# Variants of a minibinder against a DUF6036 domain-containing protein

The target is a DUF6036 domain-containing protein from Campylobacterales.

Target sequence: MYLTDDYKDIIEIFNEFKVKYLISGAFAMSKLGYSRATYDIDLWVEKNKENAIKIYNALDEFGVPFKLKPDDFLESNSVIQIGNAPNRIDILTDIDGLNFEDAWNNKNKVDFDGLETYCLCLNDLIINKSSTNREKDKLDLVQLKQLSKMIQIKK

Starting binder: GRFLRVRLDSMEWGVKNAAIELTPKGVIVGIALDSDTIGDYTIIDFESMTKEERLKSLDEAVESVKKKGAKVSEVFYDKAKEYIKSQ

Predicted complex (target, then binder):
Amino acid sequence: MYLTDDYKDIIEIFNEFKVKYLISGAFAMSKLGYSRATYDIDLWVEKNKENAIKIYNALDEFGVPFKLKPDDFLESNSVIQIGNAPNRIDILTDIDGLNFEDAWNNKNKVDFDGLETYCLCLNDLIINKSSTNREKDKLDLVQLKQLSKMIQIKK
Amino acid sequence: GRFLRVRLDSMEWGVKNAAIELTPKGVIVGIALDSDTIGDYTIIDFESMTKEERLKSLDEAVESVKKKGAKVSEVFYDKAKEYIKSQ
Repeated sequence: MYLTDDYKDIIEIFNEFKVKYLISGAFAMSKLGYSRATYDIDLWVEKNKENAIKIYNALDEFGVPFKLKPDDFLESNSVIQIGNAPNRIDILTDIDGLNFEDAWNNKNKVDFDGLETYCLCLNDLIINKSSTNREKDKLDLVQLKQLSKMIQIKK
Repeated sequence: GRFLRVRLDSMEWGVKNAAIELTPKGVIVGIALDSDTIGDYTIIDFESMTKEERLKSLDEAVESVKKKGAKVSEVFYDKAKEYIKSQ
């Protein structure tokens, strides 16, 4: 899976501004060996005032033309989608089935085109996909459970 | 710039959620069907509407989706008003 220039830039800037984020969805799954086509990058962000200020400053550097404020990233159960496919960035404040502090402590550090990137681990992806009833999530869950089983066997 | 639109969703599981989309040409309010699709929507067109008409249309569109059982984020509703006023 390849990053577009915008996806590489947002990750680089989030790292520069020390934003706490976890990549979820198809990009996170691709780093675990399960790849499917996707048109967005899902960035789950820690919901607190310190991180919200960092997100605001990072997005200002990135060049978002709409005036966002730190408080926009404190709204629970929300998504701010920026752009359109194939360059759509989704910033999520909550993910079903997961607590950010726990997921952060379990995070998967990966190299994405030379960038250190922080993703949900396999177990947390399974928990998230198990917490929804969306049909595509059920299909993803089957693949993730098979991958988990294979990793345990090979240990 | 890099961004032609911003879509503001409430994404609570098990709840019908409203979506509000801000674009250079207007505002779209409707039901979030998925991350790419807004159903039962109203288009608030900047070219054909005065600022007063846009704000009234926004309020009516939000009320319409609320009557259909959709959850509307008050933070994002306020953001849409701010956007319209800035245009």

All structures and changes in binding described here come from computation, not from experiment.

1. The first candidate carries F76Q, in the binder's second helix, where the phenylalanine lies against target E75, S78 and I80. Predicted binding after the edit is weaker, so the starting design remains the parent, the best design so far. The variant cannot be placed reliably on the target, leaving no new contacts to inspect. A flexible, polar glutamine is probably a poor substitute for the ring's packing surface.

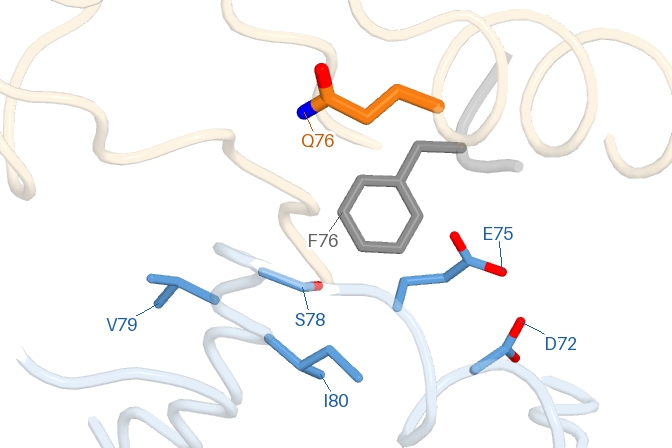
F76Q beside target D72, E75, S78 and I80, with the old side chain gray, the new one orange and target residues blue. Dashes in these pictures mark polar contacts in a single prediction; only those that persist from model to model count as bonds in the text.

2. R2F changes the binder's N-terminal loop, where the arginine forms salt bridges with target D6 and D9 and leans on F62. This variant is predicted to bind about as strongly as the parent, which is kept. The ring settles against target P65, F66 and I82, while binder R5 loses a hydrogen bond to the target's G83 backbone. Hydrophobic packing may roughly repay the lost polar contacts.

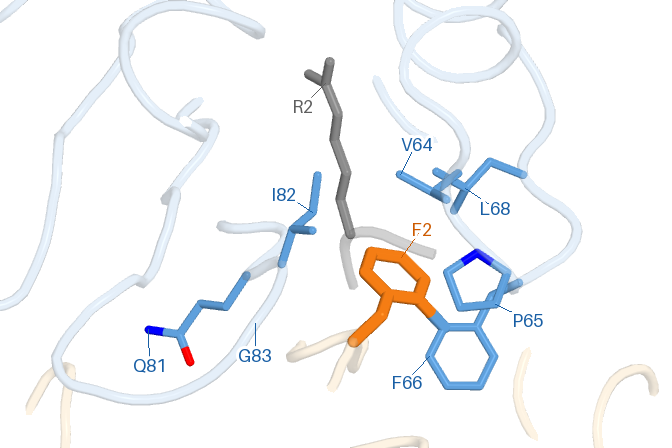
R2F near target P65, F66 and I82, with the old binder overlaid on the new pose.

3. L22H replaces a leucine in the binder's second strand that rests on target F66. Modelled engagement of the target is reduced, and the edit is dropped. No dependable bound structure emerges, but the more polar histidine plausibly makes a poorer cover for a phenyl ring than leucine does.

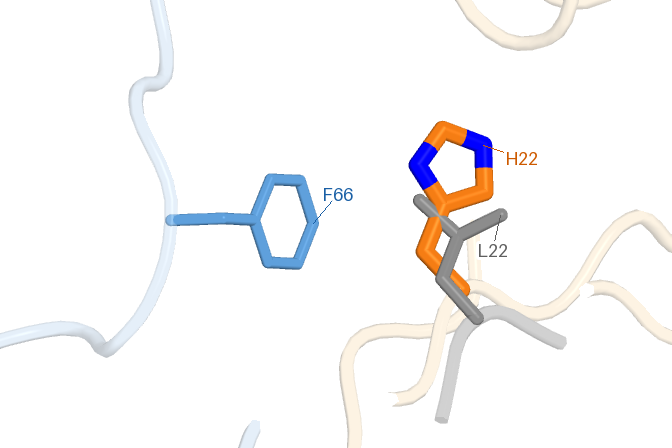
L22H next to target F66.

4. S35R sits in a binder loop, where the serine hydrogen-bonds to target R88 and uses its backbone to engage both Q81 and R88. Computed binding is stronger, and this candidate becomes the parent. The arginine keeps the backbone bond to target Q81, lies along V79 and forms salt bridges with D42 and D90. Reaching these acids with a long, positive side chain seems to outweigh losing the bonds to R88.

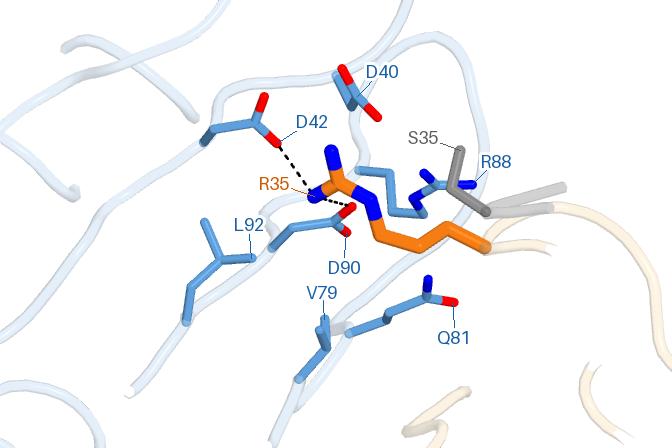
S35R among target D42, V79, Q81, R88 and D90.

5. R35I+S73A removes that arginine, with its links to target D42 and D90, and a binder loop serine that hydrogen-bonds to target E75. The variant is expected to bind less strongly than the parent and is set aside. Its position on the target is uncertain. Isoleucine cannot pair with the acids and alanine lacks the hydroxyl, so either edit or both could be responsible.

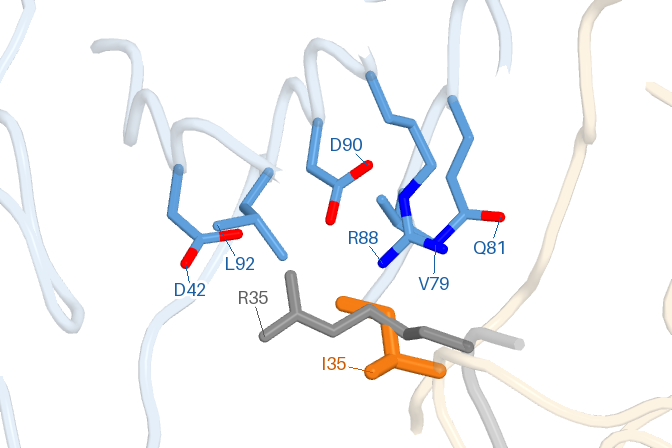
R35I with target D42, V79, Q81 and D90.

6. L8V+F76Y alters the binder's first strand and second helix. Both old residues touch target I80, and the phenylalanine also meets E75 and S78. The predicted effect is reduced engagement, so the parent stands. The valine only grazes target S78, while the tyrosine packs against D72, E75 and S78 and hydrogen-bonds to S78 and the D72 backbone. Neither reaches I80, which may explain the decline, though the edits cannot be judged separately.

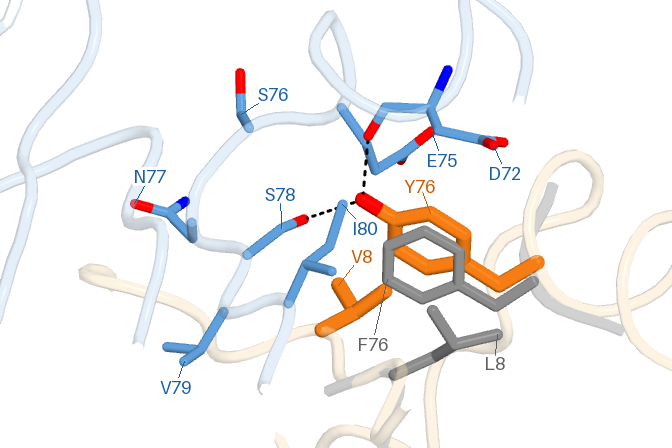
L8V+F76Y around target D72, E75, S78 and I80.

7. D9F lies in the binder's first strand, where the aspartate pairs with target V79 through a backbone hydrogen bond. Predicted binding after the edit is much stronger, making this the new parent. The pairing survives, and the ring now covers target V79 and Q81. Binder M11 and R35 leave V79 and binder F76 leaves target I80, while binder F3 picks up target G63 and V64 and binder S10 bonds to the target's N77 backbone. The likely gain comes from putting a nonpolar group over the target strand in place of a carboxylate that is costly to bury.

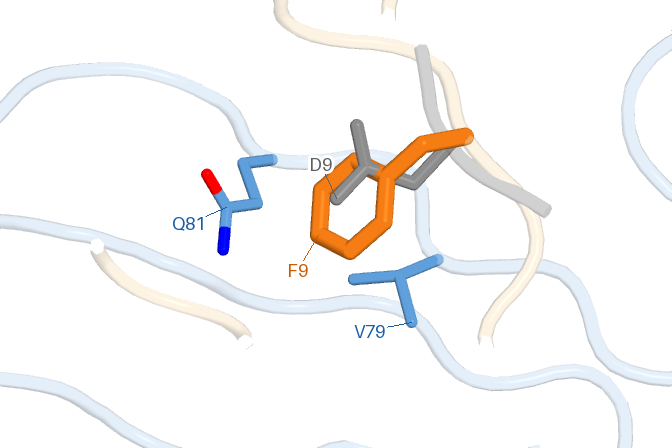
D9F opposite target V79 and Q81.

8. S86D changes a serine near the end of the binder's second helix that has no lasting contact with the target. The variant is computed to bind about as well as the parent and is not adopted. The aspartate also stays out of the interface, presumably why its charge matters little. Elsewhere, binder M11 regains target V79 and binder P24 loses target F66.

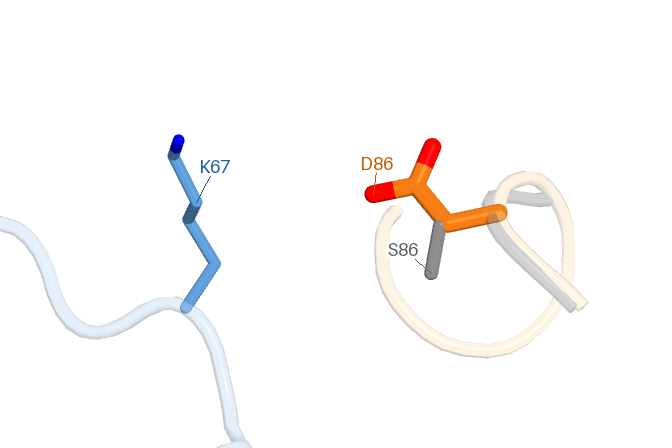
S86D shown with target K67.

9. L4N+K79T combines edits in the binder's N-terminal loop and second helix. The leucine touches target N84, and the lysine forms a salt bridge with target D72 and a hydrogen bond to the K67 backbone. Modelled engagement is greatly improved, and both edits pass into the parent. The asparagine merely brushes target F66 and N84, whereas the threonine fits against L68 and D72 and hydrogen-bonds to K69 and D72. Binder V6 also gains packing with target L68 and I82. A shorter, neutral residue may let the helix sit more snugly beside target K69, but neither edit is tested alone, so the credit belongs to the pair.

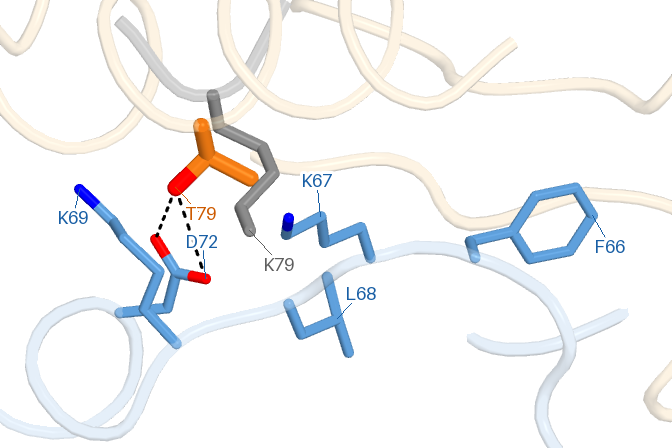
K79T alongside target K67, L68, K69 and D72.

10. S10R replaces the serine in the binder's first strand that hydrogen-bonds to the backbone of target N77. Binding afterward is predicted to be about the same, and the parent is retained. The arginine stretches across target E75, N77 and S78 and bonds to the S76 backbone, while binder F76 loses target E75. This looks like an even exchange of contacts.

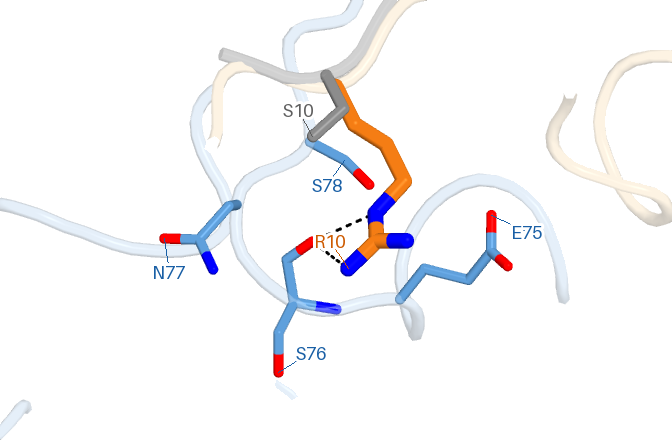
S10R by target E75, S76, N77 and S78.

11. R2T+E12L changes two binder loops. The arginine pairs with target D6 and D9 and holds F62 through packing and a hydrogen bond to its backbone, while the glutamate hardly reaches target N77. The variant's expected affinity is close to the parent's, and neither edit is kept. The threonine meets target N87 and the leucine rests on N77. Binder F3 moves from target P65 to D6, F62 and I82, suggesting that the loop rearranges to offset the missing salt bridges.

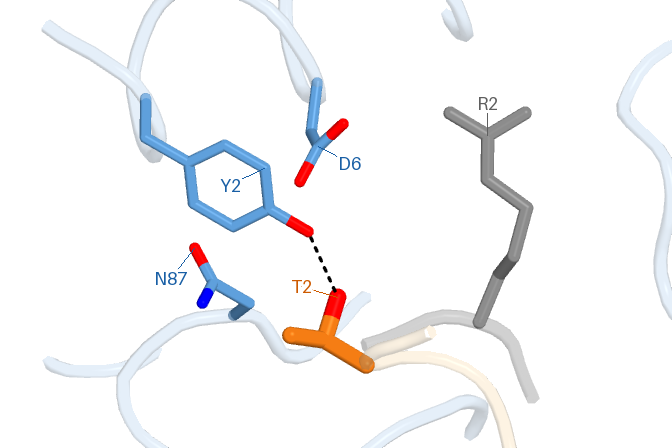
R2T near target Y2, D6 and N87, with the old binder superimposed on the new pose.

12. R2K swaps the same binder arginine, which contacts target D6, D9 and F62, for another positive residue. Computed engagement is comparable, leaving the parent in place. The lysine keeps the salt bridge to target D6 and touches N87, and binder F3 again shifts onto target D6, F62 and I82. This end of the binder appears to have several similarly favorable arrangements.

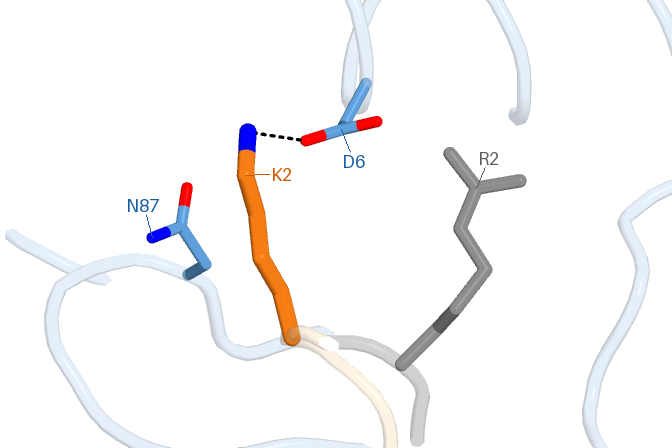
R2K near target D6 and N87, with the old binder aligned to the new pose.

13. D36G removes a binder loop side chain that forms a salt bridge with target R88 but also lies near the negatively charged target D40. Predicted binding is essentially unchanged, and the edit is not carried forward. The glycine makes only glancing contact with R88. An attraction and a repulsion disappear together, and the two losses may cancel.

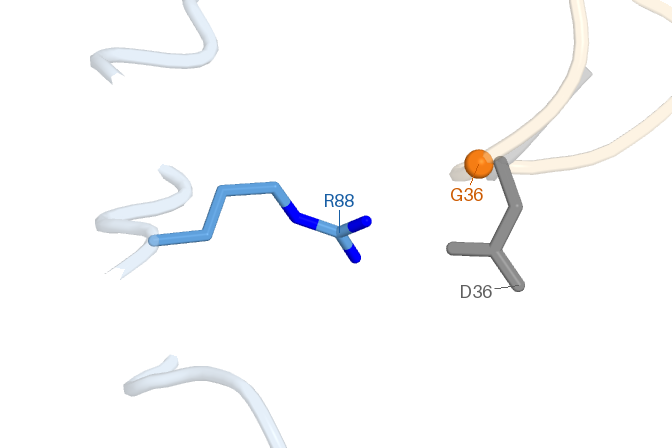
D36G beside target R88.

14. L22M returns to the binder's second-strand leucine, which rests on target F66. The variant is modelled as binding about as strongly as the parent, which stays. Methionine packs against the same ring. Taken with the histidine result, this suggests that nonpolar character matters more here than exact shape.

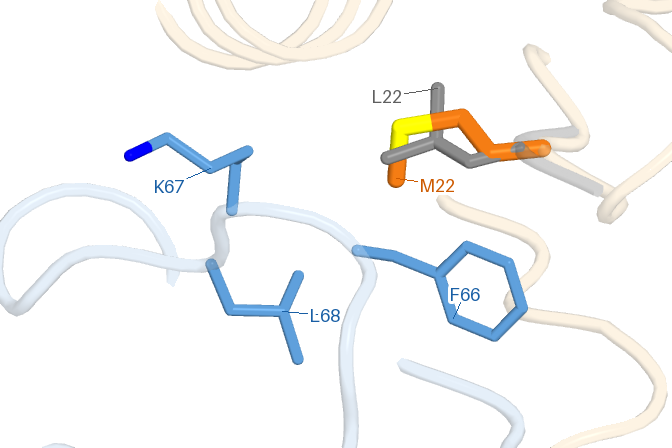
L22M with target F66, K67 and L68.

15. F9M+S10L changes neighbors in the binder's first strand. The phenylalanine covers target V79 and Q81, and the serine bonds to the N77 backbone. Predicted engagement is similar to the parent's, and the pair is not adopted. The methionine preserves backbone pairing with target V79 and packing on Q81, while the leucine only skims target E75 through S78. Binder R7 gains packing on target Q81 as binder R5 loses its hydrogen bond there. Another sizable nonpolar residue can apparently serve at position 9, at least in this combination.

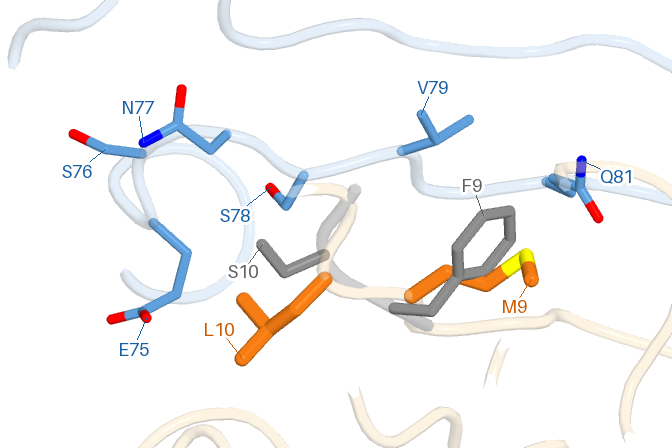
F9M+S10L along target E75 through V79 and Q81.

The best design overall is candidate 9, which carries L4N+D9F+S35R+K79T. It is predicted to bind far more strongly than the start, and its interface is modelled with confidence.

Final binder: GRFNRVRLFSMEWGVKNAAIELTPKGVIVGIALDRDTIGDYTIIDFESMTKEERLKSLDEAVESVKKKGAKVSEVFYDTAKEYIKSQ

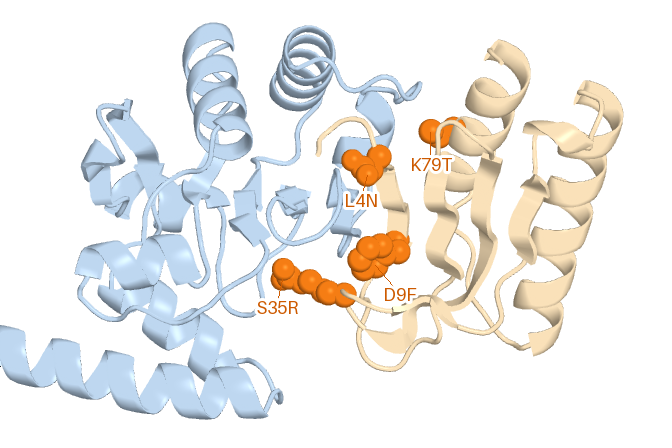
The whole final complex, with the target pale blue, the binder pale orange and the side chains changed by L4N+D9F+S35R+K79T as orange spheres.

The predictions favor a binder that pairs its backbone with the target strand around V79 and Q81. Binder R5, R7, F9 and M11 do this with target G83, Q81, V79 and N77, respectively. Nonpolar side chains surround that pairing: binder V6 and L8 together cover target F66, L68, I80 and I82, and position 9 does much better with phenylalanine than with aspartate, with methionine a plausible alternative. Against target F66, binder position 22 takes leucine or methionine.

Beyond the strand, the models favor arginine at binder position 35, facing target D42 and D90. On the binder helix they favor phenylalanine at 76 and a small, hydrogen-bonding threonine at 79, although the threonine's support comes only in combination with N4. Binder positions 2, 10, 12, 36 and 86 tolerate the substitutions tried, so a modelled salt bridge does not by itself mark a residue as essential.

The edits to avoid, on predicted binding, are those that put polar residues at packing sites, namely L22H and F76Q, along with the combinations L8V+F76Y, which uncovers target I80, and R35I+S73A, which removes partners for the target's acidic side chains.